Designing a minibinder for a bacterial Nudix hydrolase domain

The target is a Nudix hydrolase domain-containing protein from bacteria, and the chain used here may be only one domain of it. Nudix enzymes typically cleave nucleoside diphosphates linked to some other chemical group. Every structure and every effect on binding described below comes from a structure prediction model, not from a laboratory test, so whether any of these designs really binds is unknown.

Target sequence: MSESLYTHAGGIVIRFEDKRPQYLLVRSSTDMSCWIFPKGHIKPGESPEMAALREVREETGIIAEILSILCESNFAKETERVRVLYFVMRYRESGDALEDREVKWCGYEEAIATLSFDDAREILRKANAFFRSSL

The site lies across several strands and the end of the chain. One strand runs from Glu65 to Leu70, with Ile14, Phe16, Leu85, Phe87, Arg90 and Arg92 on other strands. Phe130, Phe131 and Arg132 sit at the end of a helix, and Ser133 and Leu135 follow in the loop after it. Pro48 and Glu49 lie on another helix. The surface is therefore mixed: greasy and aromatic side chains, acids and bases around them, and strand backbone that can take part in hydrogen bonds.

The binder is a 79-residue minibinder made of three helices. In the starting model, helices 2 and 3 do most of the work. Trp63 on helix 3 lies among the target's Ile14, Phe16, Leu67, Arg90, Phe130 and Phe131, while Phe36 on helix 2 sits against Pro48, Glu49, Ile69 and Leu85. Binder Glu62 and Glu66 both pair with target Arg90.

Starting binder sequence: MPSKEELIDRAAAELRGELPEIQKGYADVYRQLVHFRLRQNPEMSREELKRQLEESYRIYREWAAEAGEALGAEAAAAQ

Backbone model:
Amino acid sequence: MSESLYTHAGGIVIRFEDKRPQYLLVRSSTDMSCWIFPKGHIKPGESPEMAALREVREETGIIAEILSILCESNFAKETERVRVLYFVMRYRESGDALEDREVKWCGYEEAIATLSFDDAREILRKANAFFRSSL
Amino acid sequence: MPSKEELIDRAAAELRGELPEIQKGYADVYRQLVHFRLRQNPEMSREELKRQLEESYRIYREWAAEAGEALGAEAAAAQ
């Protein structure tokens, strides 16, 4: 039972424009030269699902719905171990973000080129595989 | 005495039998969602859990229709 196995949760939000998938990226708050998926800390008493949806909304203004648990990503910062649970999400609507961070929607190849880290590109490949297996 | 995890697994199996439309291609995700929802609200009634899982699958089916159209358009463009 993994009630607090994760420190963070995030979302890979997909929308369709002209019948092509687009993926939601955001500038990293710790290094604004980098593009990442939206994610943040899970608050006490908050599920990973609620945290992921909240962080996507706060960081990007996007209101989404969860399709699936996708994968986890683990890494260490100097003083902290980060364990992120990522969800693949369906875009529903746009609103105003609570944070002033640059946001963009990218098609798959553009997203691969834009993401700054190899682990994020692997997560994108998994999200694309989810999309392709939806039939 | 069955463990908490065993009770959740039994509930998932029973509800899956009542929601046959969500089995194909969604089974592993379905089980994980049941575990997460019951951990978040252990007092959730069976009917409330069933409604939430039906809603999750409805969202998935709408997605699958959109994804299927996108994949079809991609294949046609490649001809």
């Amino acid at each position: 039972m993994s009630e607090s196995l994760y420190t963070h949760a995030g979302g890979i939000v997909i929308r369709f424009e002209d019948k092509r998938p687009q993926y939601l990226l955001v500038r990293s708050s710790t290094d604004m030269s980098c593009w990442i998926f939206p994610k943040g800390h899970i608050k006490p008493g908050e599920s990973p699902e609620m945290a992921a949806l909240r962080e996507v909304r706060e960081e990007t203004g996007i209101i989404a719905e969860i399709l699936s648990i996708l994968c986890e990503s683990n890494f260490a910062k100097e003083t902290e171990r980060v364990r992120v649970l990522y969800f693949v999400m369906r875009y529903r609507e746009s609103g105003d973000a609570l944070e002033d961070r640059e946001v963009k929607w990218c098609g798959y190849e553009e997203a691969i080129a834009t993401l700054s880290f190899d682990d994020a590109r692997e997560i994108l490949r998994k999200a694309n595989a989810f999309f392709r297996s939806s039939l | 005495m069955p463990s908490k995890e065993e009770l959740i697994d039994r509930a998932a199996a029973e509800l899956r039998g009542e929601l046959p439309e969500i089995q194909k291609g969604y089974a592993d995700v379905y089980r994980q969602l049941v575990h997460f929802r019951l951990r978040q609200n252990p007092e959730m009634s069976r009917e409330e859990l069933k409604r939430q899982l039906e809603e999750s699958y409805r969202i998935y089916r709408e997605w699958a229709a959109e994804a299927g159209e996108a994949l079809g358009a991609e294949a046609a463009a490649a001809q």

From here on, mutations are introduced one at a time, each on the current lead, and a mutation is kept only if it is predicted to improve on that lead.

Step 1 is E5K, on helix 1 of the binder. Computed binding goes up, and Lys5 joins the current lead. The side chain changes from acidic to basic, yet neither version makes a lasting contact with the target. The differences appear elsewhere: the binder's Gln23 now touches Leu135 and its side chain hydrogen-bonds to that residue's backbone, while Arg58 forms a salt bridge with Glu65. The contacts at position 5 don't explain the gain.

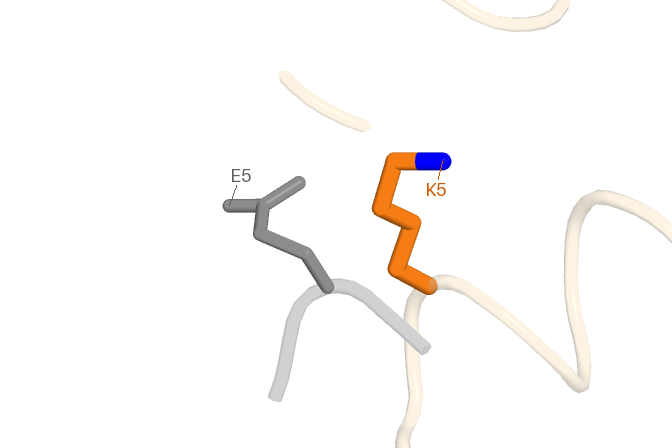
E5K in close-up, with the old side chain gray, the new one orange and target residues in blue where drawn, though none lies close enough to appear here. Each close-up shows one of several predicted models, with close polar atoms joined by dashes; the text goes by what most predictions agree on, which may be fewer bonds.

Step 2 is A73L, near the end of helix 3. The predicted effect is neutral, so Ala73 stays. Ala73 touches the target's Lys19; the larger Leu73 meets Leu135 instead, and the whole binder settles a little differently. Val29 gains Phe130 but loses Ser68, Gln40 reaches Tyr6, and Ile59 reaches Leu67, while Gln23 gives up both its contact and its hydrogen bond at Leu135. The added greasy surface probably just trades one set of contacts for another.

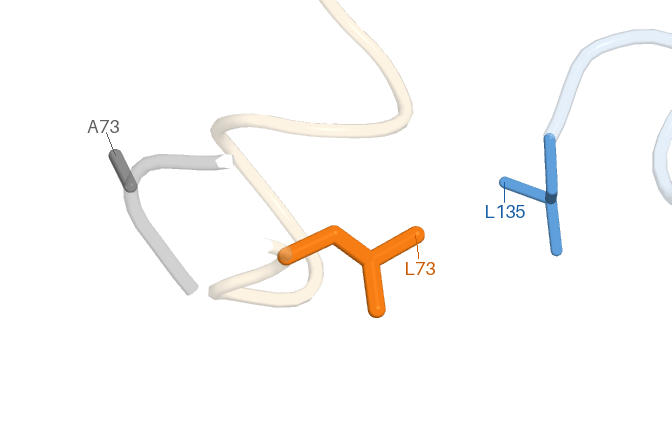
A73L in close-up, with the target's Leu135.

Step 3 is L33Q, in the middle of helix 2. This mutation is computed to be strongly unfavorable, and Leu33 is retained. In the current lead, Leu33 rests against the target's Ile69. With Gln33, the model no longer places the binder with any confidence. A likely reason is polarity: glutamine's amide is a poor partner for a greasy neighbor such as isoleucine.

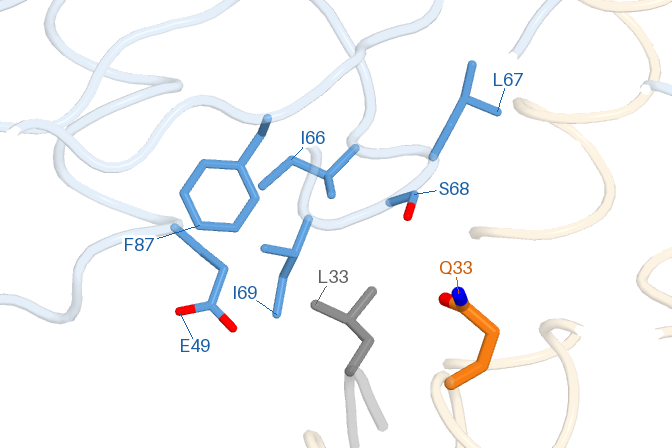
L33Q in close-up, with the target's Glu49, Ile66, Leu67, Ser68, Ile69 and Phe87.

Step 4 is W63F, on helix 3. Computed binding is essentially unchanged, and Trp63 remains in the lead. Phe63 still touches everything Trp63 did: Ile14, Phe16, Leu67, Arg90, Phe130, Phe131 and Ser134. What disappears is the hydrogen bond to Ser134. Around it, Tyr60 gains Phe130 and Ser134, while Gln23 lets go of Leu135. This suggests that a greasy aromatic ring matters more here than that one hydrogen bond.

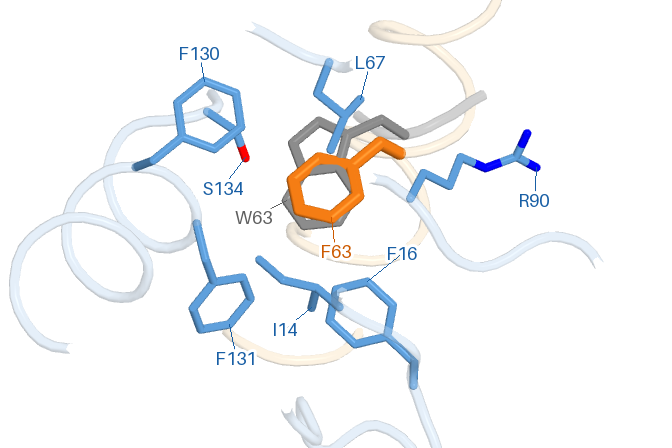
W63F in close-up, with the target's Ile14, Phe16, Leu67, Arg90, Phe130, Phe131 and Ser134.

Step 5 is W63H, at the same position. The predicted effect is negative and large, so Trp63 stays again. Histidine also has a ring, but a smaller and more polar one, and with His63 the model loses confidence in how the binder sits. Since phenylalanine is tolerated here, polarity is a plausible culprit: this pocket of mostly greasy target residues has little to offer a polar ring.

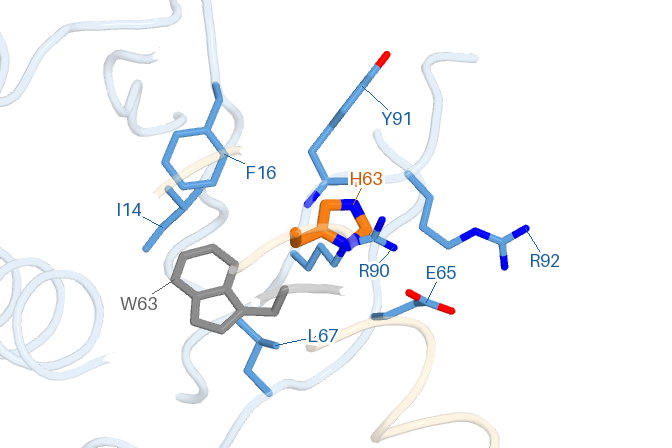
W63H in close-up, with the target's Ile14, Phe16, Glu65, Leu67, Arg90, Tyr91 and Arg92.

Step 6 is I59M, one turn before Trp63 on helix 3. It is computed to be highly unfavorable and is not carried forward. Ile59 lies against the target's Glu65, and with Met59 no trustworthy placement emerges. Both side chains are greasy and of similar bulk, so the single contact at this position doesn't explain so large a drop.

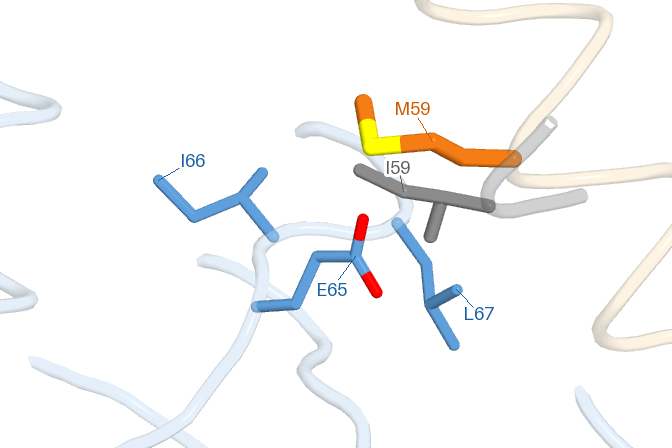
I59M in close-up, with the target's Glu65, Ile66 and Leu67.

Step 7 is S56Q, early in helix 3. Computed binding goes up by a wide margin, and Gln56 enters the current lead. Ser56 makes no lasting contact with the target, whereas the side chain of Gln56 hydrogen-bonds to the backbone of Ile66. Nearby, Tyr60 now touches Leu67 and its side chain hydrogen-bonds to that residue's backbone, and Val29 gains Phe130. Two contacts go: Phe36 with Pro48, and Trp63 with Ser134. The simplest inference is reach, since glutamine is long enough to bring a polar group to the strand where serine falls short.

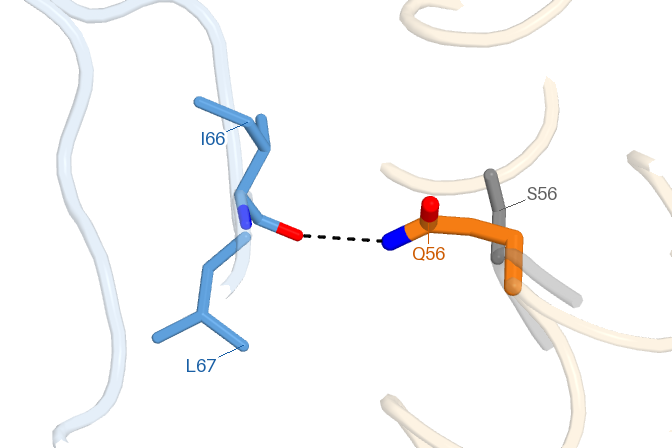
S56Q in close-up, with the target's Ile66 and Leu67.

Step 8 is A70Q, farther along helix 3. The predicted effect is strongly negative, and Ala70 is kept. Ala70 sits among the target's Phe16, Lys19 and Phe131; Gln70 holds on only to Phe16, and the binder moves. Some contacts appear, such as Tyr60 with Ser134, Ala67 with Phe16, and Gln56 with the backbone of Leu67. Others vanish on helix 2, where Tyr26 loses Ser134, Val29 loses Ser68 and Leu33 loses Ile66. Glutamine is probably too bulky for this close-fitting spot.

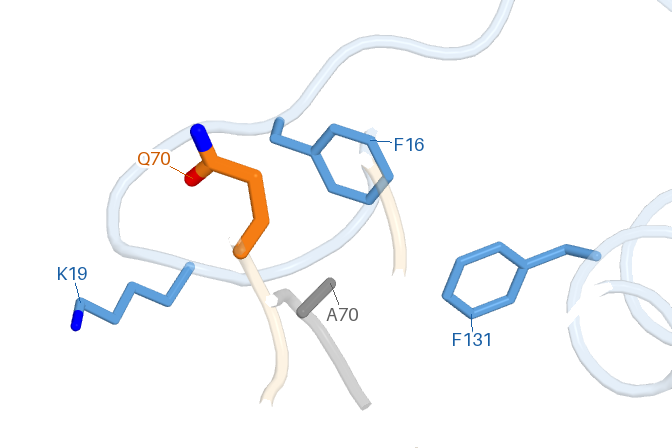
A70Q in close-up, with the target's Phe16, Lys19 and Phe131.

Step 9 is R37K, on helix 2. Computed binding goes down sharply, so Arg37 stays. Arg37 lies against the target's Glu49 and forms a salt bridge with it. Lys37 carries the same positive charge but makes only slight contact with that glutamate. The binder shifts as well: the side chains of Tyr26 and Gln56 now hydrogen-bond to the backbone of Leu67, while Leu33 loses Ile66 and Val29 loses Ser68. Charge alone seems not to be enough, perhaps because lysine lacks arginine's broad, flat charged group.

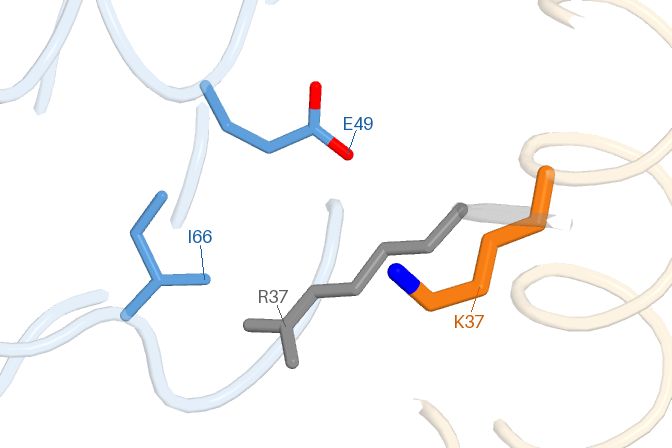
R37K in close-up, with the target's Glu49 and Ile66.

Step 10 is R37Y, at the same place. This one, too, is computed to be very unfavorable, and the lead is unchanged. Tyr37 offers an aromatic ring in place of a positive charge, and it only grazes Glu49. Arg58 also loses its salt bridge with Glu65, and Val29 its contact with Phe130, though Trp63 regains Ser134. An uncharged ring presumably can't replace the attraction between arginine and an acidic residue.

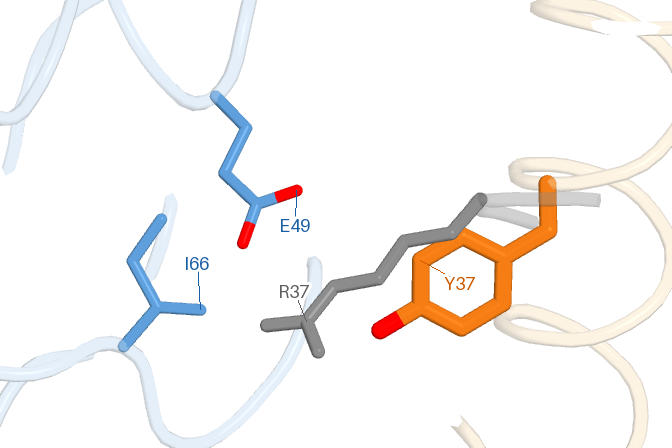
R37Y in close-up, with the target's Glu49 and Ile66.

Step 11 is L33I, back in the middle of helix 2. The predicted effect is negative and large, and Leu33 is retained. In the current lead, Leu33 sits against the target's Ile66; Ile33 leaves it and makes only a weak approach to Leu67. Elsewhere, Gln40 gains Ser47 and Glu69 forms a salt bridge with Lys19, while Tyr26 loses Ser134. Leucine and isoleucine are equally greasy and equal in size, so the likely difference is shape, because the two branch at different points along the side chain.

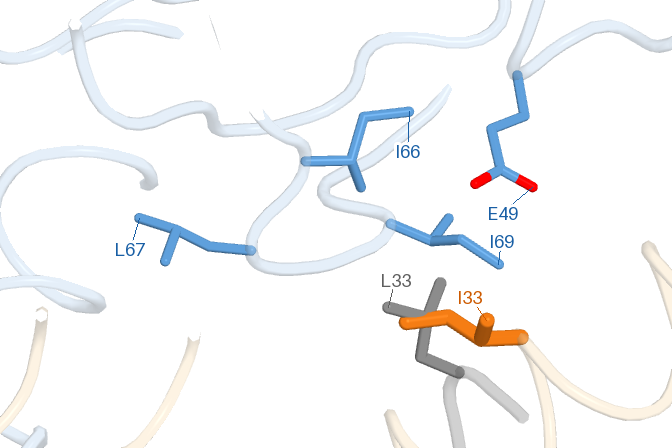
L33I in close-up, with the target's Glu49, Ile66, Leu67 and Ile69.

Step 12 is A70T, another change to the alanine beside Phe16, Lys19 and Phe131. Computed binding falls steeply, and Ala70 holds its place. Threonine is much smaller than glutamine, yet the model can't place the binder confidently with Thr70. Both replacements are larger and more polar than alanine, and either property could be to blame.

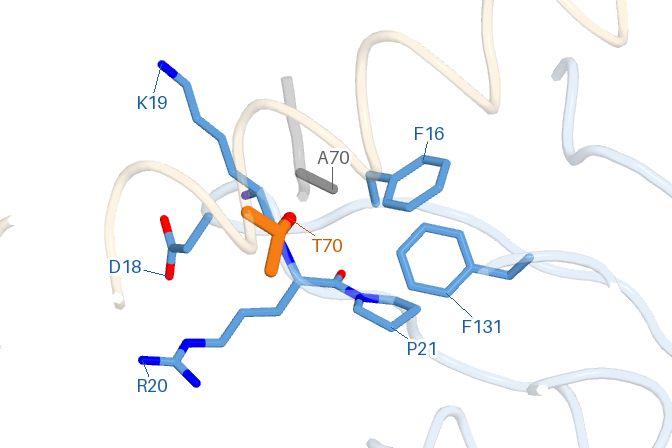
A70T in close-up, with the target's Phe16, Asp18, Lys19, Arg20, Pro21 and Phe131.

Step 13 is V29R, on helix 2. The mutation is computed to be favorable, and Arg29 becomes part of the current lead. Val29 touches Ser68 and Phe130. Arg29 keeps both, adds Leu135, and hydrogen-bonds through its side chain to Ser68 and to the backbone of Ile69. Tyr26 swaps Ser134 for Ser133. Arginine's length and its several hydrogen-bonding groups plausibly suit a place where strand backbone and a serine are both within reach.

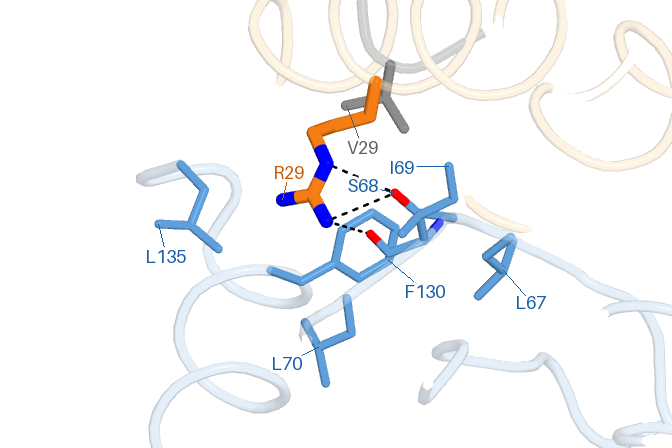
V29R in close-up, with the target's Leu67, Ser68, Ile69, Leu70, Phe130 and Leu135.

Step 14 is A67W, on helix 3. The predicted effect is markedly negative, so Ala67 remains. Ala67 touches Phe131, and Trp67 touches Ile14 and Phe16 as well, so the local contact actually grows. The costs show up on helix 2, where Tyr26 loses Phe130 and Arg29 loses its hydrogen bond to Ser68. Arg58 also moves away from the like-charged Arg90, which ought to help. A side chain this large probably forces its neighbors out of a good fit.

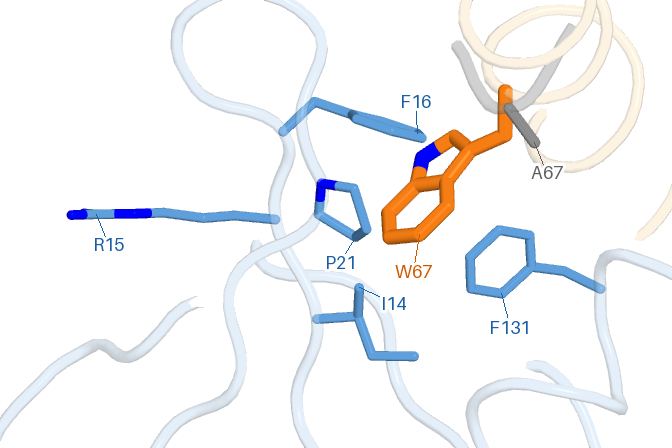
A67W in close-up, with the target's Ile14, Arg15, Phe16, Pro21 and Phe131.

Step 15 is Q32M, next to Leu33 on helix 2. Computed binding drops heavily, and Gln32 stays. Gln32 only brushes the target's Ile69, while Met32 rests on it properly. The binder shifts with the change: Leu33 also gains Ile69, Tyr60 gains Phe130 and Leu71 gains Leu135, but Tyr26 loses Phe130, Ser133 and its hydrogen bond to the backbone of Phe131. Those losses go with the drop, though the contacts don't show why they should outweigh the gains.

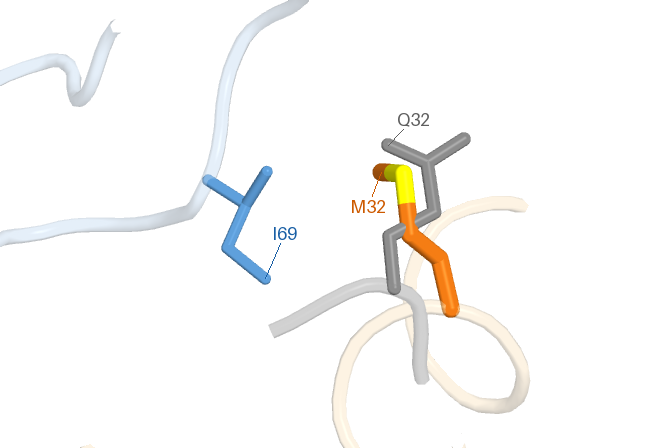
Q32M in close-up, with the target's Ile69.

Step 16 is R37A, which cuts the arginine on helix 2 back to a stub. It is computed to be severely unfavorable, and Arg37 is kept. Ala37 has no lasting contact with the target, so both the salt bridge and the contact with Glu49 are gone. Tyr26 loses Ser133 and the backbone of Phe131, and Arg29 loses the backbone of Ile69, although Trp63 regains its hydrogen bond to Ser134. Alanine has neither the charge nor the length to answer Glu49.

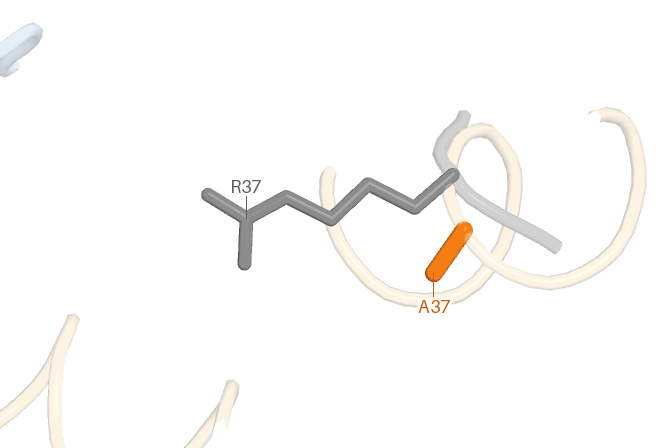
R37A in close-up, with no target residue near enough to be drawn.

Step 17 is Y60F, on helix 3. Large and negative is the predicted effect here, and Tyr60 stays in the lead. The mutation removes a single hydroxyl group. Tyr60 touches Leu67 and hydrogen-bonds to its backbone; Phe60 does neither and meets Ser134 instead. As the binder shifts, Tyr26 trades its hydrogen bond at Phe131 for one to the backbone of Leu67 and loses Phe130 and Ser133, while Leu33 gains Ile69 and Phe36 gains Glu49. Phenylalanine has no polar group with which to make the lost hydrogen bond, which is a likely part of the cost.

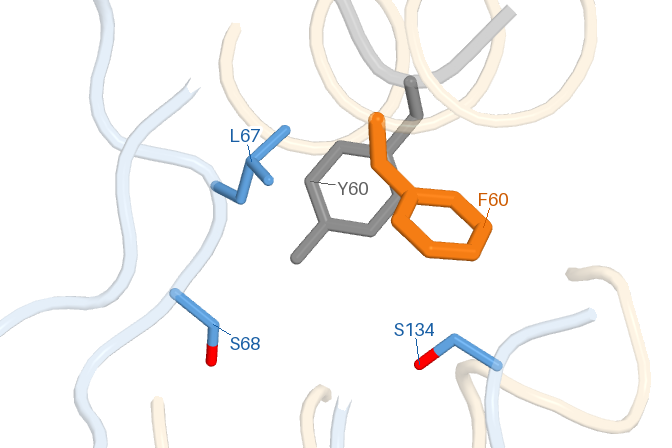
Y60F in close-up, with the target's Leu67, Ser68 and Ser134.

Step 18 is L71S, toward the end of helix 3. Computed binding goes down by a large amount, and Leu71 is retained. Leu71 covers Phe131 and Arg132, while Ser71 makes only a faint contact with Leu135. Ala67 gains Phe16, but Ala73 loses Lys19. Serine is small and polar, so it probably leaves the greasy face of Phe131 poorly covered.

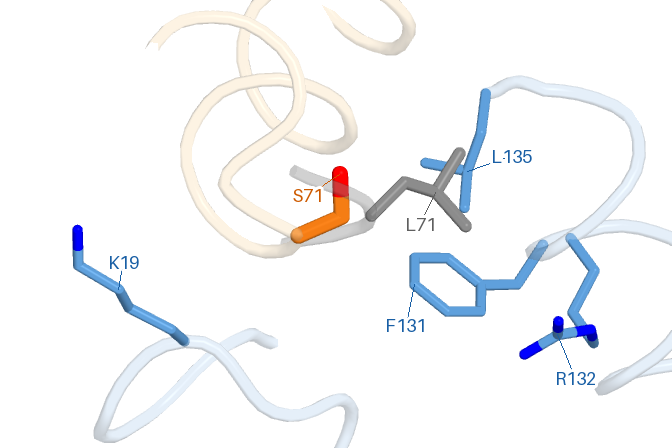
L71S in close-up, with the target's Lys19, Phe131, Arg132 and Leu135.

The best design overall is therefore the lead set at step 13, which carries E5K, S56Q and V29R. It is predicted to bind far better than the starting design, and the model is confident about its interface.

Final binder sequence: MPSKKELIDRAAAELRGELPEIQKGYADRYRQLVHFRLRQNPEMSREELKRQLEEQYRIYREWAAEAGEALGAEAAAAQ

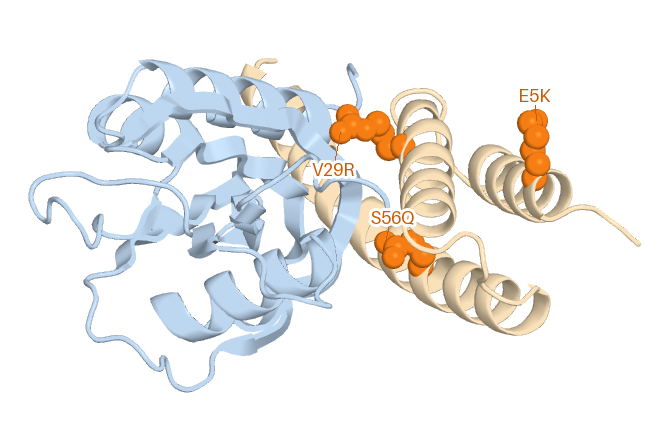
The whole final complex, with the target pale blue, the binder pale orange, and the side chains that differ from the start shown as orange spheres.

What does this target want from a binder? The predictions favor a greasy aromatic side chain at position 63, among Ile14, Phe16, Leu67, Phe130 and Phe131. Tryptophan and phenylalanine come out level there, and histidine does badly. They favor leucine at 33, facing the strand around Ile66 and Ile69, where neither a polar side chain nor a differently branched greasy one holds up. Leucine is also preferred over serine at 71, against Phe131.

The exposed strand backbone and Ser68 reward side chains that are long enough and polar. Gln56 meets the backbone of Ile66, Tyr60 that of Leu67, and Arg29 both Ser68 and the backbone of Ile69. At 37, facing Glu49, arginine is favored over lysine, tyrosine and alanine, so both its charge and its shape seem to count.

Where helix 3 runs close to Phe16 and Phe131, small is the safer choice. Alanine at 70 outperforms glutamine and threonine, and alanine at 67 outperforms tryptophan, even though tryptophan touches more of the target. Position 73 is more forgiving, with leucine level with alanine.

Some preferences come without a clear reason: lysine over glutamate at 5, isoleucine over methionine at 59, and glutamine over methionine at 32. The general caution is to avoid polar groups against the greasy patches, bulk where the helix sits close, and the assumption that more contact at one position means stronger predicted binding.